The starting design is an antibody Fv modelled against a bacterial addiction module toxin of the HicA family. It sits over a loop and the neighbouring strands, with the heavy chain making most of the contacts. Every structure and binding outcome here comes from computational prediction, not measurement.

Target: MIGKLKNTPVRELIRALEQDGFQYTRRKGSQRVYRHHDGRRVVIHYHHAKDTLPPGTLQSFLQGTRWSEDDLKRLGLIT

Starting design: VH: EVQLVQSGAEVKKPGSSVKVSCKASGGNFKRAFISWVRQAPGQGLEWMGGIFPEDGVTNYAQKFQGRVTITADESTSTAYMELSSLRSEDTAVYYCARYEVDPSDKLTISWGQGTLVTVSS VL: NFMLTQPHSVSESPGKTVTISCTRSSGSITSHSIYWYQQRPGSAPTTVIYRGSNRQSGVPDRFSGSIDSSSNSASLTISGLKTEDEADYYCQSSDSSNKELVFGGGTKLTVL

The predicted pose of the binder on its target:
Amino acid sequence: MIGKLKNTPVRELIRALEQDGFQYTRRKGSQRVYRHHDGRRVVIHYHHAKDTLPPGTLQSFLQGTRWSEDDLKRLGLIT
Amino acid sequence: EVQLVQSGAEVKKPGSSVKVSCKASGGNFKRAFISWVRQAPGQGLEWMGGIFPEDGVTNYAQKFQGRVTITADESTSTAYMELSSLRSEDTAVYYCARYEVDPSDKLTISWGQGTLVTVSS
Amino acid sequence: NFMLTQPHSVSESPGKTVTISCTRSSGSITSHSIYWYQQRPGSAPTTVIYRGSNRQSGVPDRFSGSIDSSSNSASLTISGLKTEDEADYYCQSSDSSNKELVFGGGTKLTVL
């Protein structure tokens, strides 16, 4: 699963967050916090929307979203 | 289990304000989303706005923009909704709802018992 | 701006199956979470379905939610209909900004 997303730009991860109903709530430097009204909370660090996340950082991001493989397909992140 | 207890019914005059409280027990209040919903007699549910208590970020339905203020007090696990410039059509039952993901990754949406606000002309 | 359209009322006999539709007027139904709520007369709402098809804990498995992207609609299906299922049912989703939550108009279910 994570290997399919290693080259995904942060812009696409943010689009998927917003499509899944996450809302940008605050920024602290390069740290950005996204909240879902169901209580989920994701913190993402980047400087440019074209950046990609290192594998360990990507793993932590995906854990925070609680996305399944079906969610990734629905959100257009994998085929 | 999460319980939401709202303040008691109120009778208000037109032009005044009302502030309804919603006290949460259980769960993690600061990590939740608290929503406010009203229902006029014989009518459907109408969303008014909500708050993320930890960040204090609020969202309001455009219809209520400028008249509604939603706040939260983390120390008492209580959310508040204040509606100003009351009119007779604001007569409704006002509900709070709490959206929270539990440790098992299941969403729970809990509802308060409702608060009747009557605006008498 | 968008609307969630539900039938005003539906009815069906005990033991049968009923489906309540919720059609989104603009934007894709699949781009936003769909929630379903039940409200019995004189009571606060309770939650049935979250994220389109997931039952909240304690909801019987005869309640199910589904999404039909071709008609841009969500459905709540209640099989093995019981008299206690007689209630108003509301769908809910978020707008394109994901900042506002919007309810459907509600559907009165009568169990005859």

Binder residues carry the prefix H: or L: for the heavy or light chain, and target residues have none. Numbering runs sequentially along each chain.

The target's His37 is at the centre, surrounded by H:Phe33, H:Phe52, H:Tyr99, L:Tyr35 and L:Leu101, while Asp38 meets CDR-H3. To one side, the acidic H:Glu54 and H:Asp55 of CDR-H2 pair with Arg35. Elsewhere, H:Asp105 forms a salt bridge with Arg66, and L:Arg51 forms one with Asp71.

The first mutant, H:Y99F, is predicted to bind about as strongly as its parent, the best design so far, and is not kept. This CDR-H3 ring lies against His37 and Asp38 with or without its hydroxyl, which suggests that the hydroxyl contributes little.

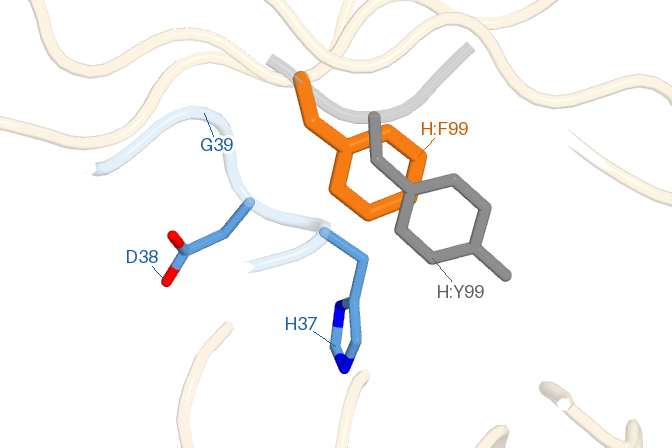
H:Y99F beside His37, Asp38 and Gly39, with the old side chain in gray, the new one in orange and target residues in blue. Only one of the repeated predictions is pictured each time, with dashes for its possible hydrogen bonds; the discussion ignores those that don't recur across predictions.

With H:R31D installed, the Fv is expected to be an equivalent binder, so the parent stays. In CDR-H1, H:Arg31 rests against Arg41, putting positive charges close together. Aspartate removes both that repulsion and that contact, and backbone hydrogen bonds link it and H:Ala32 to Arg35. The gains and losses may simply cancel.

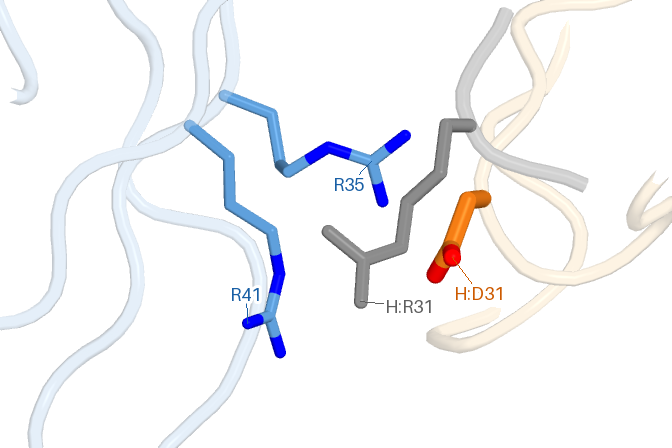
H:R31D with the target's Arg35 and Arg41.

H:D105E matches the parent in the predictions and is set aside. The CDR-H3 aspartate both lies against Arg66 and forms a salt bridge with it. Glutamate, one methylene longer, gives up the close packing but keeps the bridge, so either acid seems able to serve this flexible arginine.

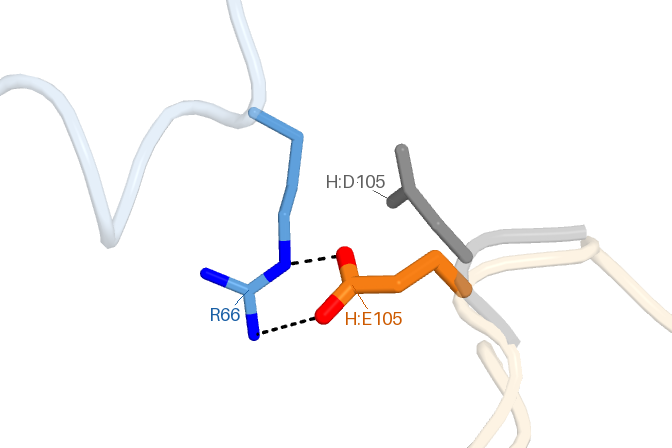
H:D105E with the target's Arg66.

For L:T30F, computed binding is likely on par with the parent, which is retained. The CDR-L1 threonine only grazes Gln19 and Arg74, whereas phenylalanine settles against Arg74. Aromatic rings often suit arginine, but this contact at the edge of the site brings no evident advantage.

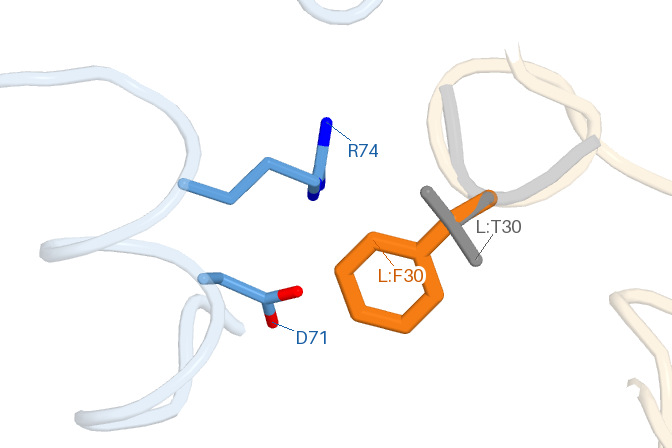
L:T30F near Asp71 and Arg74, with the old binder laid onto the new pose.

The H:F52E mutant is predicted to bind far less strongly than the parent and is dropped. In CDR-H2, H:Phe52 spreads across Thr25, Arg35, His36 and His37. The mutant cannot be placed reliably on the target, so there are no new contacts to read. A plausible explanation is that a flexible, charged side chain cannot replace a broad, nonpolar ring on this surface, even with an arginine nearby.

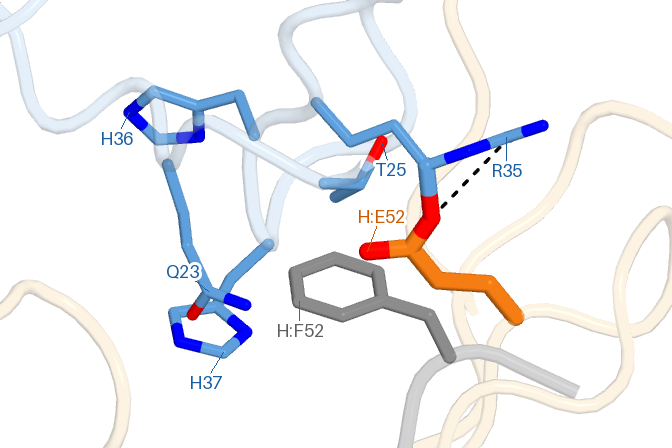
H:F52E with the target's Gln23, Thr25, Arg35, His36 and His37.

With H:V101Y in place, the Fv is modelled as a superior binder and becomes the parent. The CDR-H3 valine touches Asp38 and Arg66 and shares a main-chain hydrogen bond with Asp38. Tyrosine loses that bond but extends the contact across Gly39 and Arg40, and its flat ring probably suits the flanking arginines. Elsewhere, H:Glu54 gains a salt bridge to Arg26 and H:Asp55 closes against Thr25, while H:Tyr99 leaves His37 and L:Asn98 loses its hydrogen bond to the Glu18 backbone.

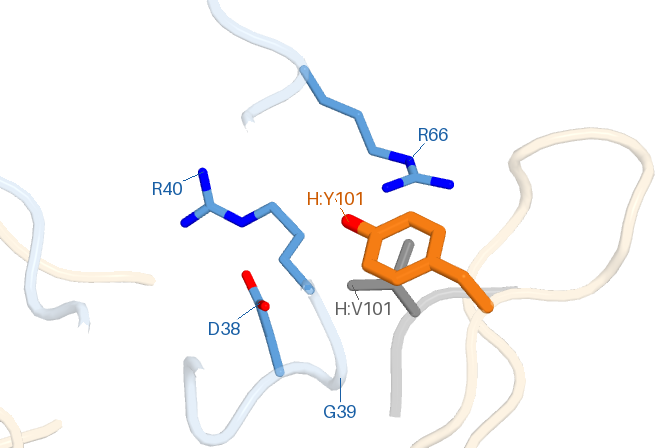
H:V101Y with the target's Asp38, Gly39, Arg40 and Arg66.

The pair H:E54Q and H:Y101D underperforms the new parent in the predictions and is discarded. Glutamine replaces the salt bridges from H:Glu54 to Arg26, Arg35 and Arg41 with a hydrogen bond and contact to Arg35 alone. H:Asp101 pairs with Arg66 and still touches Gly39 and Arg40, but no longer the like-charged Asp38. Either the lost charge in CDR-H2 or the lost ring in CDR-H3 could be responsible.

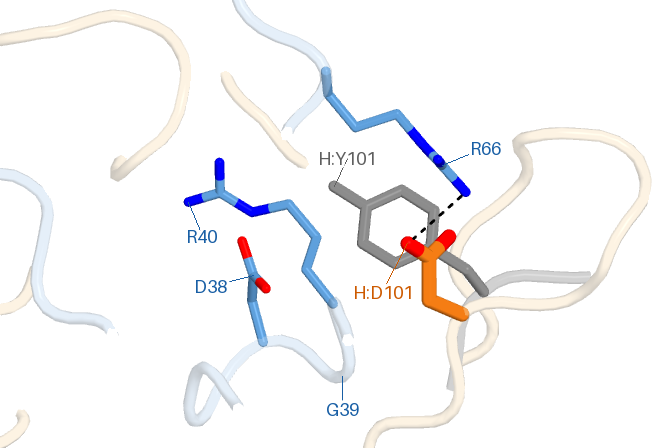
H:Y101D with the target's Asp38, Gly39, Arg40 and Arg66.

For H:Y101N alone, modelled binding is likely looser, so the tyrosine stays. Asparagine touches only Gly39, giving up Asp38, Arg40 and Arg66. The H:Glu54 bridge to Arg26 and the H:Asp55 hydrogen bond to Thr25 also disappear. This single mutation supports the idea that a small polar group covers too little of the patch.

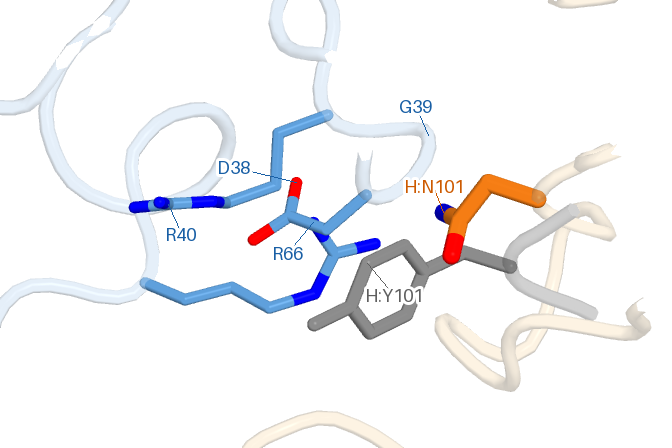
H:Y101N with the target's Asp38, Gly39, Arg40 and Arg66.

The L:T30D mutant is predicted to bind as strongly as the parent and is not carried forward. A glancing contact with Arg74 becomes a backbone hydrogen bond, though the new acid forms no salt bridge. Meanwhile, L:Arg51 switches its charged partner from Asp38 to Asp71. With neither a ring nor an acid making a difference, this CDR-L1 position looks permissive.

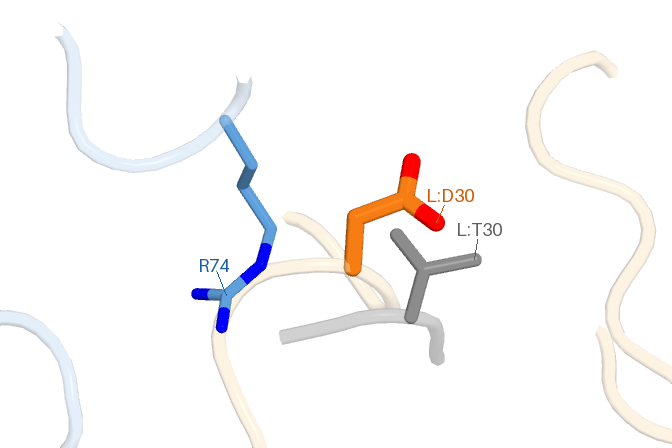
L:T30D with the target's Arg74.

With H:F52H and H:Y101H installed together, the Fv is expected to be a far inferior binder, and both are rejected. H:His52 keeps Arg35 but loses the phenylalanine's contacts with His36 and His37. H:His101 retains the tyrosine's partners except Gly39 and adds a hydrogen bond to Arg66. Histidine is smaller and more polar than either ring it replaces. The contacts point more toward H:52, but the two effects cannot be separated.

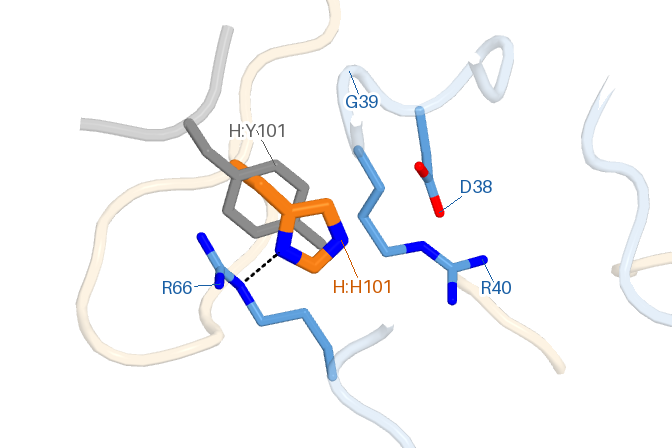
H:Y101H with the target's Asp38, Gly39, Arg40 and Arg66.

L:S94L outperforms the parent in the predictions and is carried forward alongside H:V101Y. The CDR-L3 serine hardly reaches His37, while leucine fits against both His37 and Gly21, probably filling spare room with nonpolar surface. Around it, H:Asn59 gains a hydrogen bond to His37, L:Ser31 makes a backbone hydrogen bond to Arg74, and L:His32 meets Asp20. In exchange, L:Asn98 leaves Gly21 and H:Glu54 lets go of Arg26.

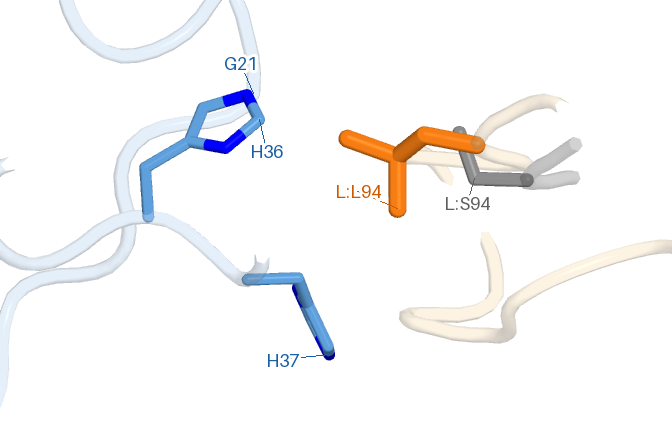
L:S94L with the target's Gly21, His36 and His37.

For H:V57N combined with L:S96H, computed binding is likely far looser, and the parent stands. In CDR-H2, asparagine touches Thr25 just as valine does. In CDR-L3, the serine only brushes Gly21, and histidine finds no lasting partner. These local changes do not explain so large a drop. The cost may be indirect, since H:Asp55 loses its bridge to Arg35, L:Ser31 loses its bond to Arg74, and L:His32 moves from Asp20 to Arg74. Neither mutation can be blamed alone.

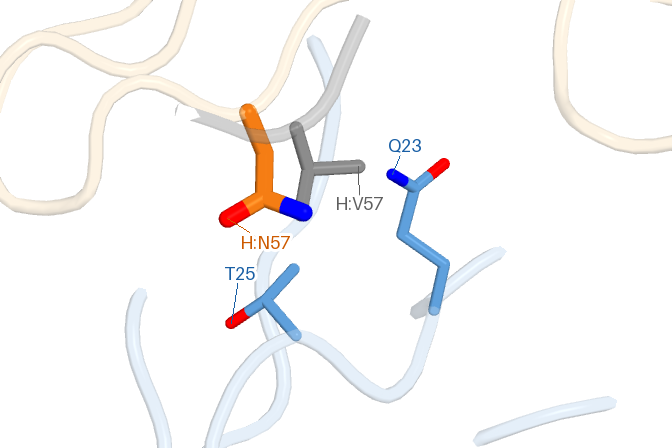
H:V57N with the target's Gln23 and Thr25.

Tried again on the current parent, H:Y99F is predicted to bind about equally strongly and is left out. Both rings contact His37 and Asp38, so the hydroxyl still appears dispensable with H:Tyr101 and L:Leu94 present.

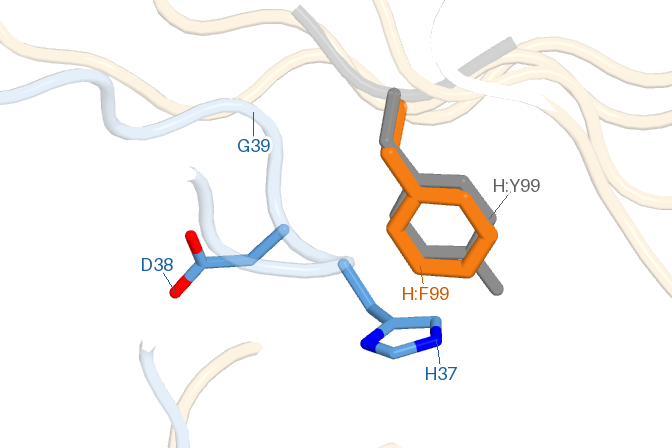
H:Y99F with the target's His37, Asp38 and Gly39.

With H:Y99R at the same position, the Fv is modelled as an equivalent binder, and tyrosine remains. Arginine stays against Asp38, without forming a salt bridge, and gives up His37. H:Trp47 and H:Asn59 now press against that histidine, and H:Glu54 regains Arg26. These adjustments may explain why even the ring can be spared here.

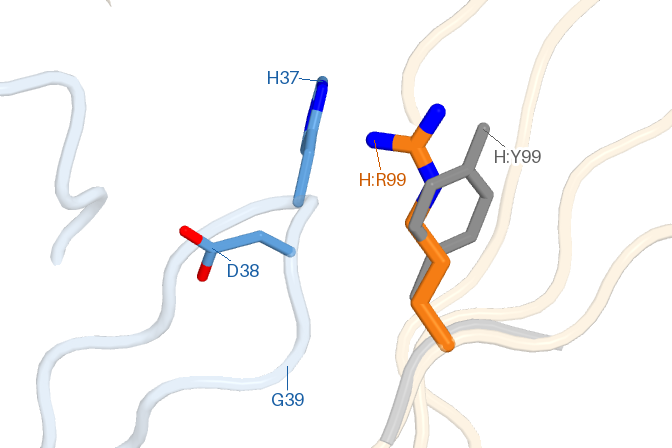
H:Y99R with the target's His37, Asp38 and Gly39.

H:F52S falls short of the parent in the predictions and is not kept. Where phenylalanine spans Thr25, Arg35, His36 and His37, serine only skims Arg35. H:Asn59 also loses its hydrogen bonds to Gln23 and His37, and new bonds from L:Arg51 and L:Lys99 apparently do not compensate. Together with the glutamate and histidine mutants, this suggests that the site favors a large nonpolar ring.

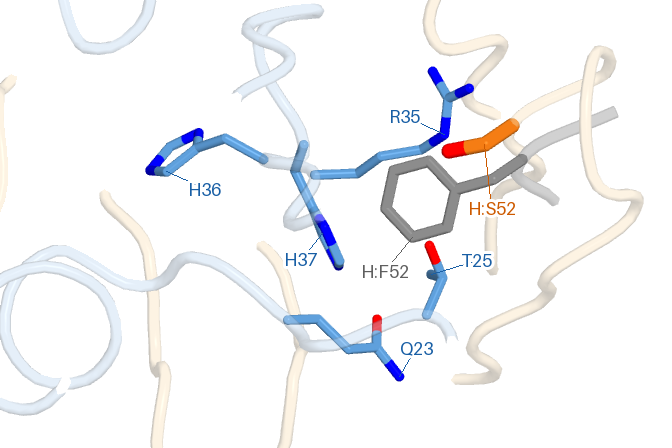
H:F52S with the target's Gln23, Thr25, Arg35, His36 and His37.

For H:D55E together with H:T108V, modelled binding is likely tighter than the parent's, and both mutations are kept. The longer CDR-H2 acid still lies against Thr25 and Arg35 and pairs with the latter, but loses the aspartate's hydrogen bond to Thr25 and bridge to Arg26. In CDR-H3, neither threonine nor valine at H:108 stays in touch with the target. H:Phe52 also leaves Thr25, and H:Glu54 loses its bridge to Arg35. The contacts do not explain the gain, and neither mutation can take sole credit.

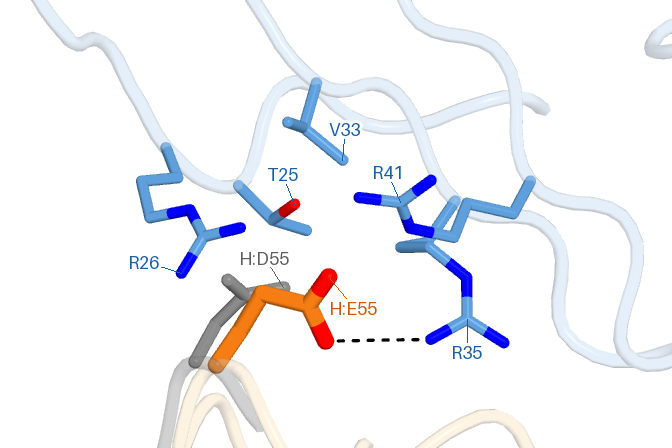
H:D55E with the target's Thr25, Arg26, Val33, Arg35 and Arg41.

That mutant is the best design of the series. It carries H:D55E, H:V101Y, H:T108V and L:S94L, has a confidently modelled interface, and is predicted to bind far better than the start.

Final design: VH: EVQLVQSGAEVKKPGSSVKVSCKASGGNFKRAFISWVRQAPGQGLEWMGGIFPEEGVTNYAQKFQGRVTITADESTSTAYMELSSLRSEDTAVYYCARYEYDPSDKLVISWGQGTLVTVSS VL: NFMLTQPHSVSESPGKTVTISCTRSSGSITSHSIYWYQQRPGSAPTTVIYRGSNRQSGVPDRFSGSIDSSSNSASLTISGLKTEDEADYYCQSLDSSNKELVFGGGTKLTVL

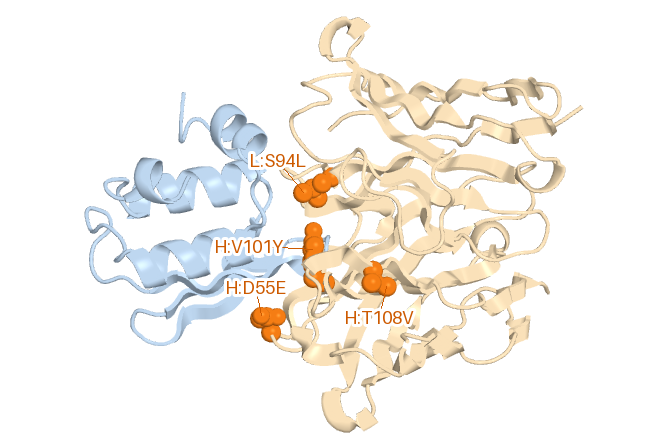
The whole final complex, with the target in pale blue, the binder in pale orange and side chains that differ from the start as orange spheres.

Against this target, the predictions favor close coverage of the loop bearing His37 and Asp38. That means phenylalanine at H:52 across Arg35, His36 and His37, a nonpolar side chain such as leucine at L:94 against Gly21 and His37, and a large ring such as tyrosine at H:101 against Arg40 and Arg66. H:Phe33, H:Leu107, L:Tyr35 and L:Leu101 also line the loop, though none is varied here.

Around that core, the best model meets arginines with acids: H:Glu54 with Arg41, H:Glu55 with Arg35, and H:Asp105, where glutamate does as well, with Arg66. H:31, H:99 and L:30 tolerate quite different side chains without predicted gain. The predictions argue against small or polar replacements at H:52 and H:101, and against combining H:V57N with L:S96H. Above all, they favor keeping broad contact around the central loop over trading it for an extra hydrogen bond or salt bridge.